Q: The target is a PAS fold-4 domain-containing protein from Spirochaetaceae, possibly just one domain of it: MDMSSDLQNEIVHVLQEENTIVFIMSHTGEYLSLLGGTNRALYSDGSVLIGKSYPDVLIKEKADYFQSLLEKVVRTEQALEIEYELSSSDFIEQMTEGPSSIQRFKGNLYPLEIDPADIQHKVVWVVHNITDKKNKPKRIPD

The starting binder is a nanobody: QVQLVESGGGLVQAEGSLRLSCLVSGDIPNVYSMGWYRQAPGKQREFVARIILDILTDYADSVRGRFTISKDNSKKTLYLQMGSLQPEDTAVYYCRLRSNNAYWGQGTQVTVSS

Modelled complex:
Amino acid sequence: MDMSSDLQNEIVHVLQEENTIVFIMSHTGEYLSLLGGTNRALYSDGSVLIGKSYPDVLIKEKADYFQSLLEKVVRTEQALEIEYELSSSDFIEQMTEGPSSIQRFKGNLYPLEIDPADIQHKVVWVVHNITDKKNKPKRIPD
Amino acid sequence: QVQLVESGGGLVQAEGSLRLSCLVSGDIPNVYSMGWYRQAPGKQREFVARIILDILTDYADSVRGRFTISKDNSKKTLYLQMGSLQPEDTAVYYCRLRSNNAYWGQGTQVTVSS
């Protein structure tokens, strides 16, 4: 059986489209690592986030909200799918690159390491930018 | 029925190598994490290595650089290549798959002599 074939193909396809970023988060909201998110029309440079936590990066309202999602995923041990918006005004420090307008995202959060032996619980947070799907220019047929 | 069967454990001298295998039988939909854990006598089970979403590898600090996780989808098998083994690596090693549920193997003993 190829248990992960469909999921693997979806992840590779999404990363190649540059509209996805994957974060590994600690359960306390620290950014531990990332993949993707290199298209500056869609994302700020996420590498500056590594080693920081939500309160260091986001205004209090958004930091508390994101932390609550991590806590829910850890507590329930179930994956969570959400949609949310971010703009430059949601960040404590001005990002030098990335989109300037409000961006809409789909997030899929997956719990890792909810065992008693794993004292640092982690959450995988897959982010897909979905802001302008309806507003993309249509190709004019012949 | 889903079953995970570990193999490849045994007795090895320090600085030696072993390759563990975990054969998966049955179908598990939406697996997002595959990994290895270990439990030494009198200790809590601890994380060793995992593959997340088929693209990310993660290792415990104690094994980073010495162990390599990999998989072969055609054989439905998860591997752990263990090198530069030390006596503190002695443990029962378990494979684990994570979807909506966690699935565990029964474990394979690795003993590293000095």
């Amino acid at each position: 059986m190829d248990m992960s074939s469909d999921l693997q193909n979806e992840i590779v396809h999404v990363l190649q489209e540059e509209n996805t970023i994957v974060f590994i988060m600690s359960h306390t909201g620290e950014y531990l690592s990332l993949l993707g998110g290199t298209n500056r029309a869609l994302y700020s440079d996420g590498s500056v986030l590594i080693g920081k936590s939500y309160p260091d990066v986001l205004i209090k309202e958004k930091a508390d909200y994101f932390q609550s999602l991590l806590e829910k995923v850890v507590r329930t041990e179930q994956a969570l799918e959400i949609e949310y918006e971010l703009s430059s005004s949601d960040f404590i420090e001005q990002m030098t690159e990335g989109p300037s307008s409000i961006q809409r995202f789909k997030g899929n959060l997956y719990p890792l390491e909810i065992d008693p032996a794993d004292i640092q619980h982690k959450v995988v947070w897959v982010v897909h930018n979905i802001t302008d799907k309806k507003n993309k220019p249509k190709r004019i047929p012949d | 029925q889903v079953q995970l069967v570990e193999s490849g454990g045994g007795l090895v001298q320090a600085e030696g190598s072993l390759r563990l295998s975990c054969l998966v039988s049955g179908d598990i939909p939406n697996v997002y994490s595959m990994g290895w854990y270990r439990q030494a006598p009198g200790k809590q089970r601890e994380f060793v290595a995992r593959i997340i979403l088929d693209i990310l590898t993660d290792y415990a600090d104690s094994v980073r650089g010495r162990f390599t996780i990999s998989k072969d989808n055609s054989k439905k098998t998860l591997y752990l290549q263990m090198g530069s083994l030390q006596p503190e690596d002695t443990a029962v090693y378990y494979c684990r798959l994570r979807s909506n549920n966690a699935y565990w193997g029964q474990g394979t003993q690795v003993t590293v002599s000095s």

Where is the site?

A: It spans a target helix carrying I11 and L15, strands carrying I24, L35, Y110 and K122, and loops carrying E77, L112 and E113. Numbering is sequential along each chain and follows no antibody scheme. Every structure and outcome here is computed, and none is measured.

Q: Would Y32->F in the binder's CDR1 be a step backward?

A: Yes, predicted binding worsens. The tyrosine rests against target Y110 and P111 and hydrogen-bonds to the P111 backbone. With phenylalanine, no reliable pose emerges, which suggests that the missing hydroxyl helps anchor the loop. The starting design remains the parent, the one each new candidate builds on.

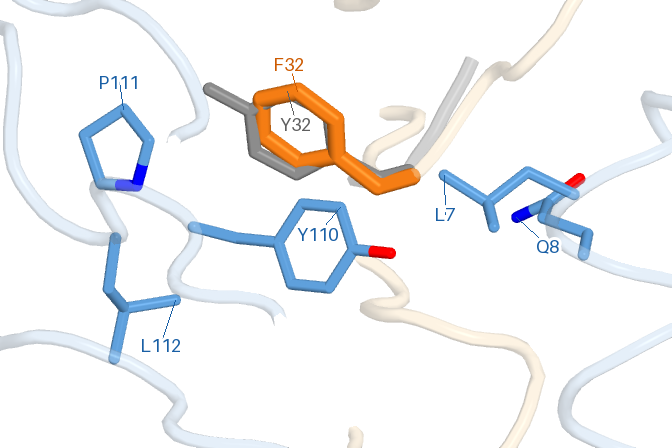
Y32->F beside target Y110, P111 and L112, with the old side chain gray, the new one orange and target residues blue. Throughout, dashed lines are the polar contacts of just the one model drawn; the description keeps to bonds found in a majority of the models.

Q: Does R98->K in CDR3 push affinity up or down?

A: Up, by prediction, and this candidate becomes the parent. Both residues hydrogen-bond to the backbone of target E77, but the backbone of binder N100 now also bonds to target Q78. The slimmer lysine may let the loop settle closer.

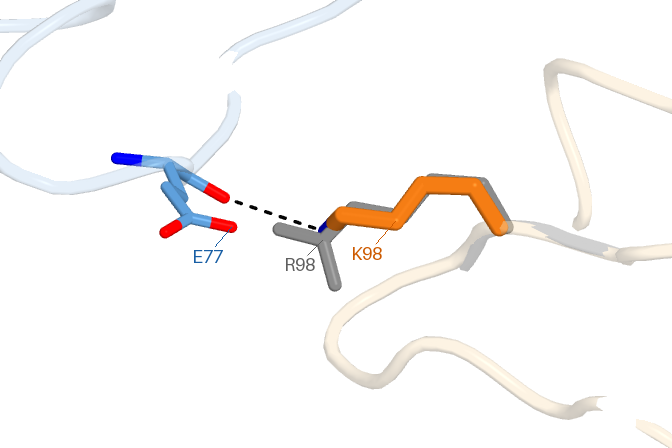
R98->K near target E77, with the old binder overlaid on the new pose.

Q: So if I introduce L56->F and D58->G in CDR2, does binding go down?

A: Yes, it is predicted to drop sharply. In the parent, L56 contacts target I24 and D58 grazes target K122, while the candidate cannot be placed with confidence. The bulky ring, the lost charge or glycine's flexibility could be responsible. Neither replacement is kept.

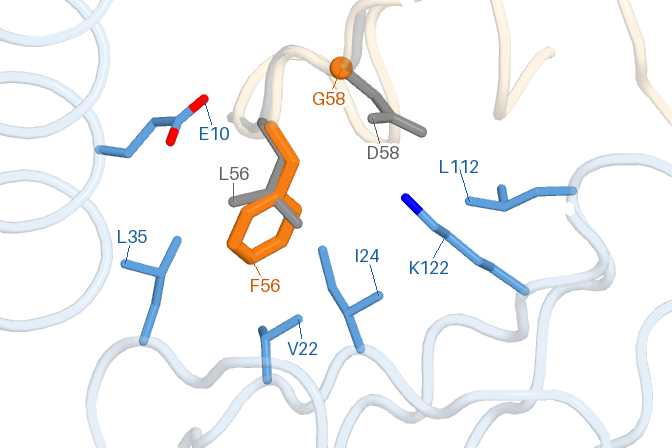
L56->F and D58->G overlaid on the parent's pose, near target I24, L35 and K122.

Q: Does I28->T in CDR1 make a better or a worse binder?

A: Neither; predicted binding stays comparable, so the parent stands. Neither side chain keeps a steady contact with the target. Binder N100 gains a contact with target Q78, without evident benefit.

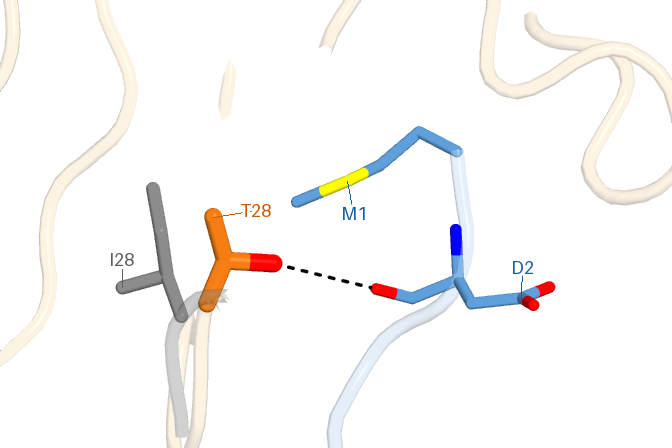
I28->T with target M1 and D2, the old binder overlaid on the new pose.

Q: Does Y32->W weaken or strengthen the grip on the target?

A: It strengthens the modelled grip and is carried forward. Tryptophan keeps tyrosine's contacts with target Y110 and P111, including the backbone hydrogen bond, and also reaches A79. The pose shifts: binder N100 meets target Q78 and bonds to the A79 backbone, while binder R50 loses a salt bridge to target E113. A larger ring that still donates a hydrogen bond seems to suit this spot.

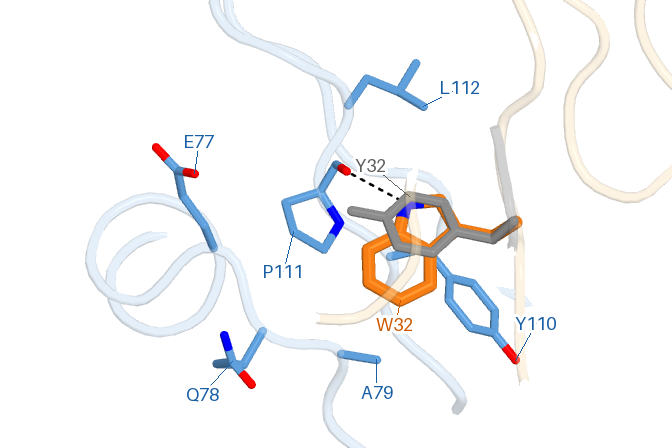
Y32->W with target A79, Y110 and P111.

Q: What's the verdict on W32->N with L53->A in CDR2?

A: Unfavourable, with much weaker predicted binding, so both are dropped. Position 32 trades target A79, Y110 and P111 for M3, and position 53 trades target Y110 for I11. The binder adopts a different pose, probably because the smaller side chains cannot hold the patch around target Y110, though their shares cannot be separated.

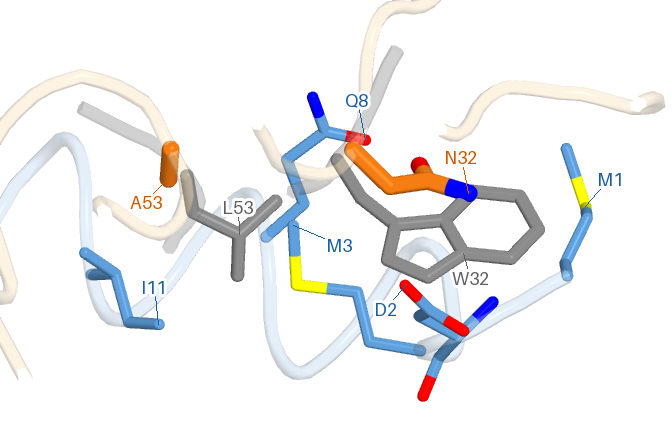
W32->N and L53->A near target M3 and I11, with the old binder overlaid on the new pose.

Q: Would S33->E in CDR1, together with D58->E, be a step backward?

A: No, a predicted step forward, giving a new parent. Serine only brushes target L112, whereas E33 lies against L112 and E113 and bonds to the E113 backbone. E58 forms a salt bridge with target K122, which the shorter aspartate hardly reaches. Binder K98 also exchanges its backbone bond to target E77 for a salt bridge and gains contact with target P111 and L112. Extra reach plausibly helps, but neither replacement can take the credit alone.

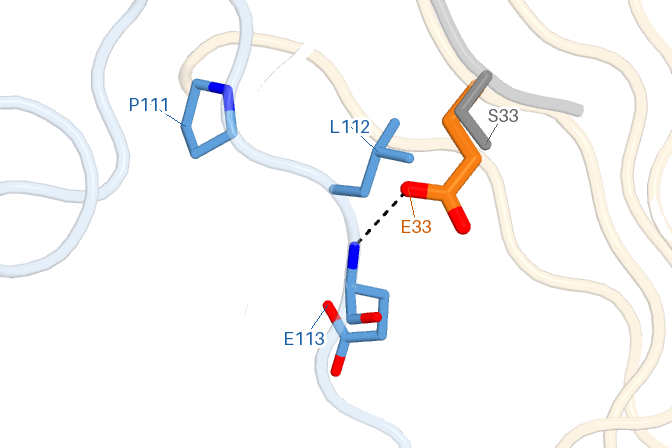
S33->E beside target P111, L112 and E113.

Q: Do P29->S in CDR1 and I55->V and L56->I in CDR2 move affinity up or down?

A: Up, as computed, and all three join the parent. Position 29 has no lasting target contact before or after. Position 55 moves from target V14 and V22 to L15, and position 56 keeps target I24 while adding L35. The new shapes may fit this hydrophobic surface better, although the gain belongs to the set.

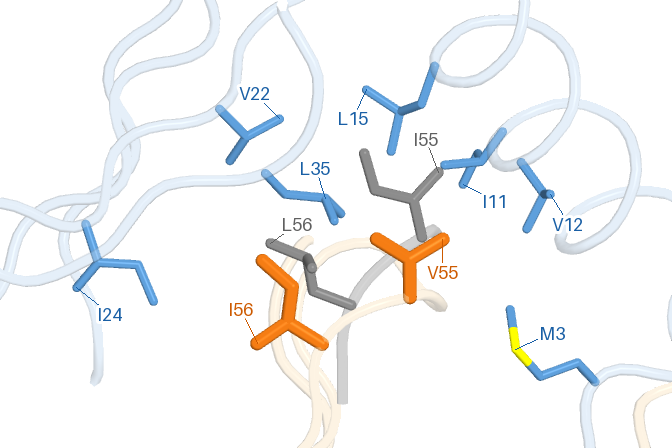
I55->V and L56->I among target L15, V22, I24 and L35.

Q: If I introduce D54->G and E58->D in CDR2, plus S99->G in CDR3, does binding go down?

A: Yes, predicted binding drops, and the parent stays. Position 54 loses its hold on target Q8 and I11, and the salt bridge from position 58 to target K122 fades to a slight touch. Position 99 skims target E77 either way. Binder I56 also loses target I24, and binder N100 its bond to target A79. Any of these losses could contribute.

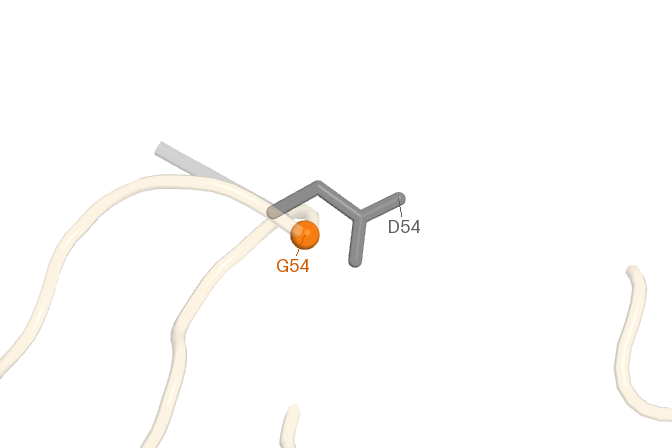
D54->G with the old binder overlaid on the new pose and no target residue close enough to draw.

Q: Does E58->I alone make the binder better or worse?

A: Far worse, by prediction, so glutamate stays. The salt bridge to target K122 gives way to glancing contacts with I24, L112 and I114. The pose shifts, and binder E33 and Y37 lose their contacts with target E113. The charge pair apparently helps align the neighbouring interface.

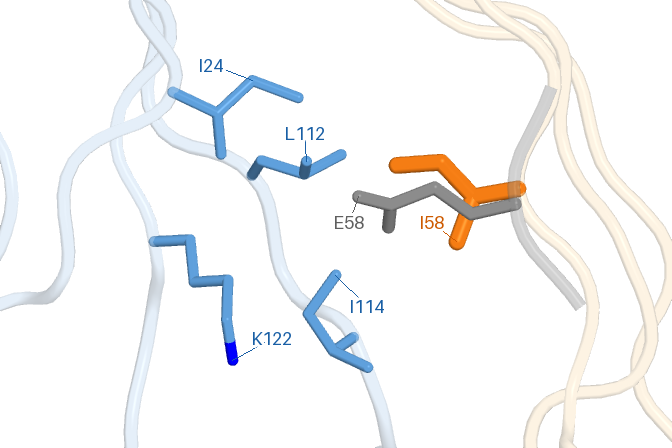
E58->I with target I24, L112, I114 and K122.

Q: Does L53->V loosen or tighten the grip?

A: It loosens the predicted grip and is not kept. Leucine lightly touches target I11, V22, Y110, V124 and V126. Valine sits more firmly on Y110 and V124 in a shifted pose, and binder I52 gains target V124 too. These contacts do not explain the decline.

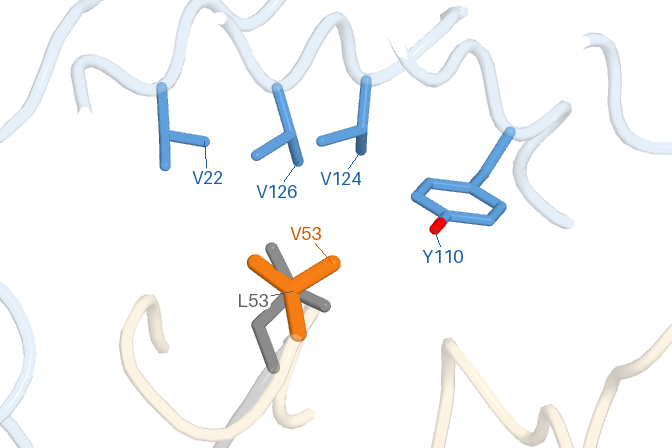
L53->V among target V22, Y110, V124 and V126.

Q: What's the verdict on I56->K?

A: Unfavourable, with far weaker binding expected, so isoleucine stays. Lysine retains target I24 but loses L35, and binder K98 loses a salt bridge to target E113. A charged group is probably costly on this hydrophobic patch.

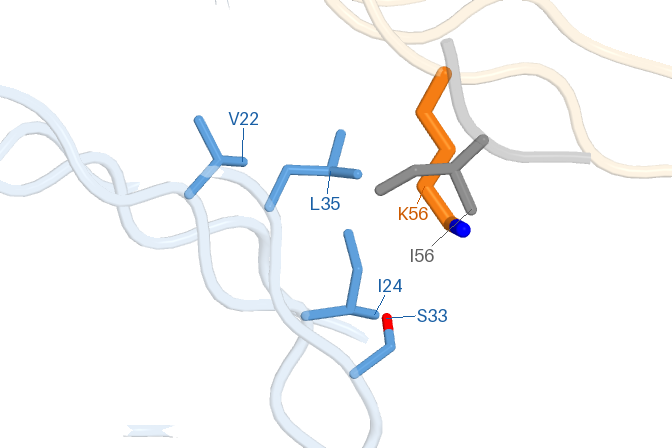
I56->K near target V22, I24 and L35.

Q: Would R50->F, I52->V and I56->F, all in CDR2, set the binder back?

A: Yes, modelled binding worsens greatly, and none is kept. Positions 50 and 52 still touch target L112. F50 adds target I114 and removes a positive charge near target K122, but gives up arginine's bond to the E113 backbone. F56 loses target I24 and L35. In the shifted pose, binder Y37, F47 and K98 gain contacts while binder E33 loses its own. Both candidates with F56 fare badly, hinting at a poor fit for the ring, but neither isolates it.

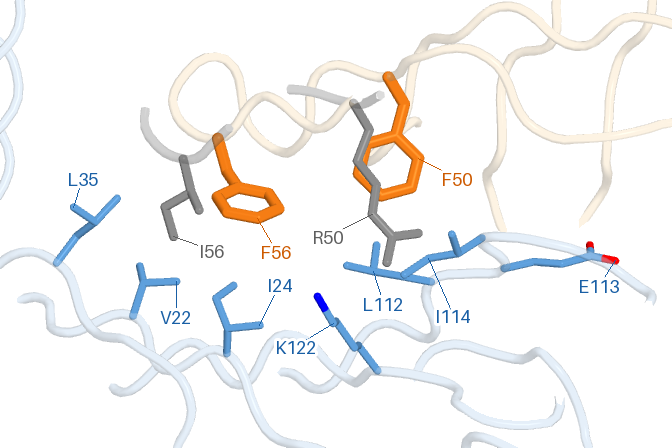
R50->F and I56->F with target I24, L35, L112, E113 and I114.

Q: Does K98->F send affinity up or down?

A: Far down, as predicted, and the parent is unchanged. Lysine forms salt bridges with target E77 and E113, whereas phenylalanine leaves the binder without a dependable pose. This acidic spot appears to need a positive charge.

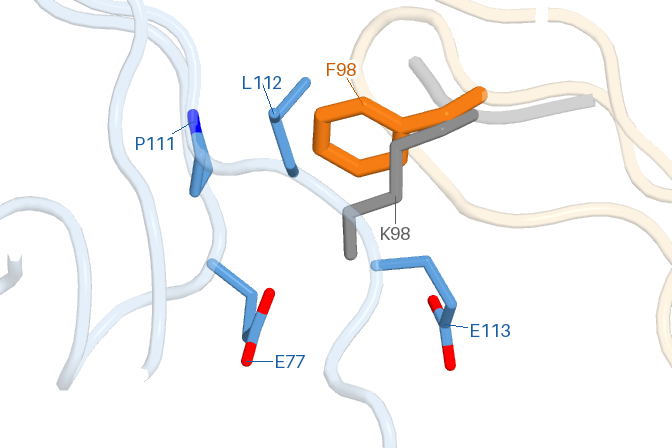
K98->F overlaid on the parent's pose, near target E77 and E113.

Q: If I introduce I56->G, does binding fall?

A: Yes, computed binding falls steeply, so this candidate is set aside. Isoleucine covers target I24 and L35, while glycine merely grazes I11. The pose shifts, and the binder loses contacts with target E113 and D115 despite new hydrogen bonds to E77 and Q78. The hydrophobic side chain likely steadies the wider interface.

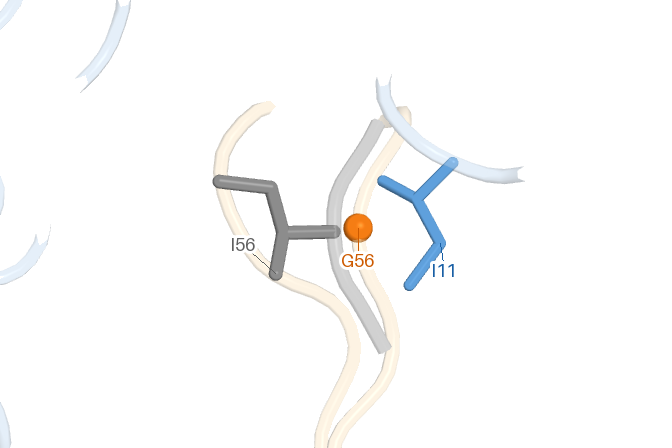
I56->G near target I11, with the old binder overlaid on the new pose.

Q: Do L53->I and K98->R together make a better or a worse binder?

A: A worse one, by prediction, so neither is adopted. I53 turns light touches into firmer contact with target V22, Y110 and V126. R98 keeps the salt bridges and adds a bond to the backbone of target E77, and binder N100 gains one to target Q78. However, binder E33 loses target L112, and binder F47 loses its backbone bond to target D115. Those losses may outweigh the gains.

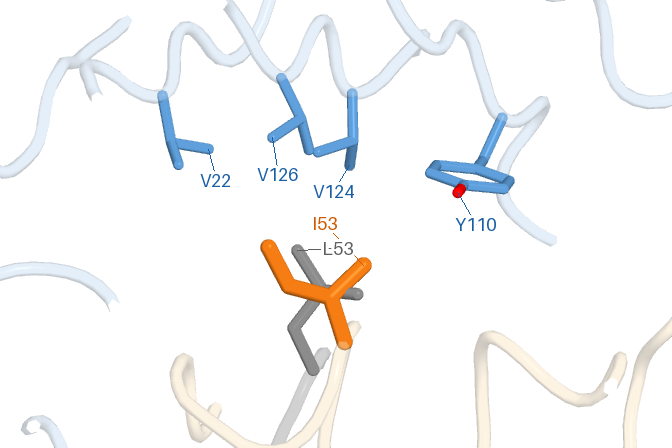
L53->I among target V22, Y110, V124 and V126.

Q: Which design comes out best overall?

A: The parent carrying P29->S, Y32->W, S33->E, I55->V, L56->I, D58->E and R98->K. It is predicted to bind far better than the starting nanobody, with a confidently modelled interface. Its sequence is: QVQLVESGGGLVQAEGSLRLSCLVSGDISNVWEMGWYRQAPGKQREFVARIILDVITEYADSVRGRFTISKDNSKKTLYLQMGSLQPEDTAVYYCRLKSNNAYWGQGTQVTVSS

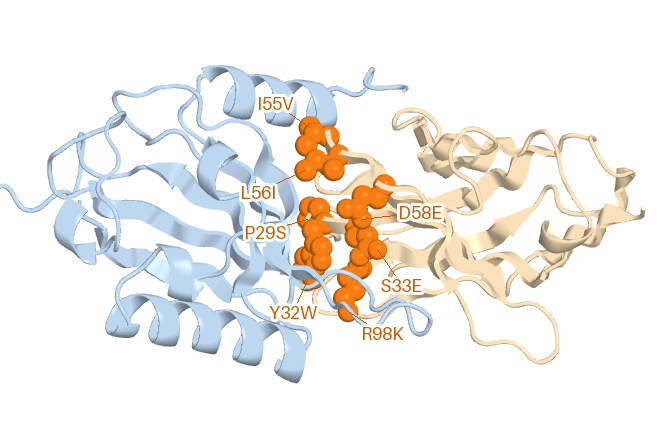
The final complex, with the target pale blue, the binder pale orange and side chains that differ from the start as orange spheres.

Q: What does this target want from a binder?

A: The predictions favor a large aromatic hydrogen-bond donor at binder position 32, where tryptophan spans target A79, Y110 and P111. They favor isoleucine at 56 against target I24 and L35, glutamate at 58 reaching target K122, and lysine at 98 between target E77 and E113. Leucine is preferred at 53, although its contacts do not show why.

Binder E33 on target L112 and E113, D54 on target Q8 and I11, and V55 on target L15 have support only from combined replacements. Binder Y37, R50, R96 and W104 also gather around target E113, but their individual worth is untested.

The predictions argue against removing the donor at 32, putting lysine or glycine at 56, and swapping the charges at 58 or 98 for hydrophobic side chains. They also favor judging a replacement across the whole interface, since closer local contact can accompany weaker predicted binding.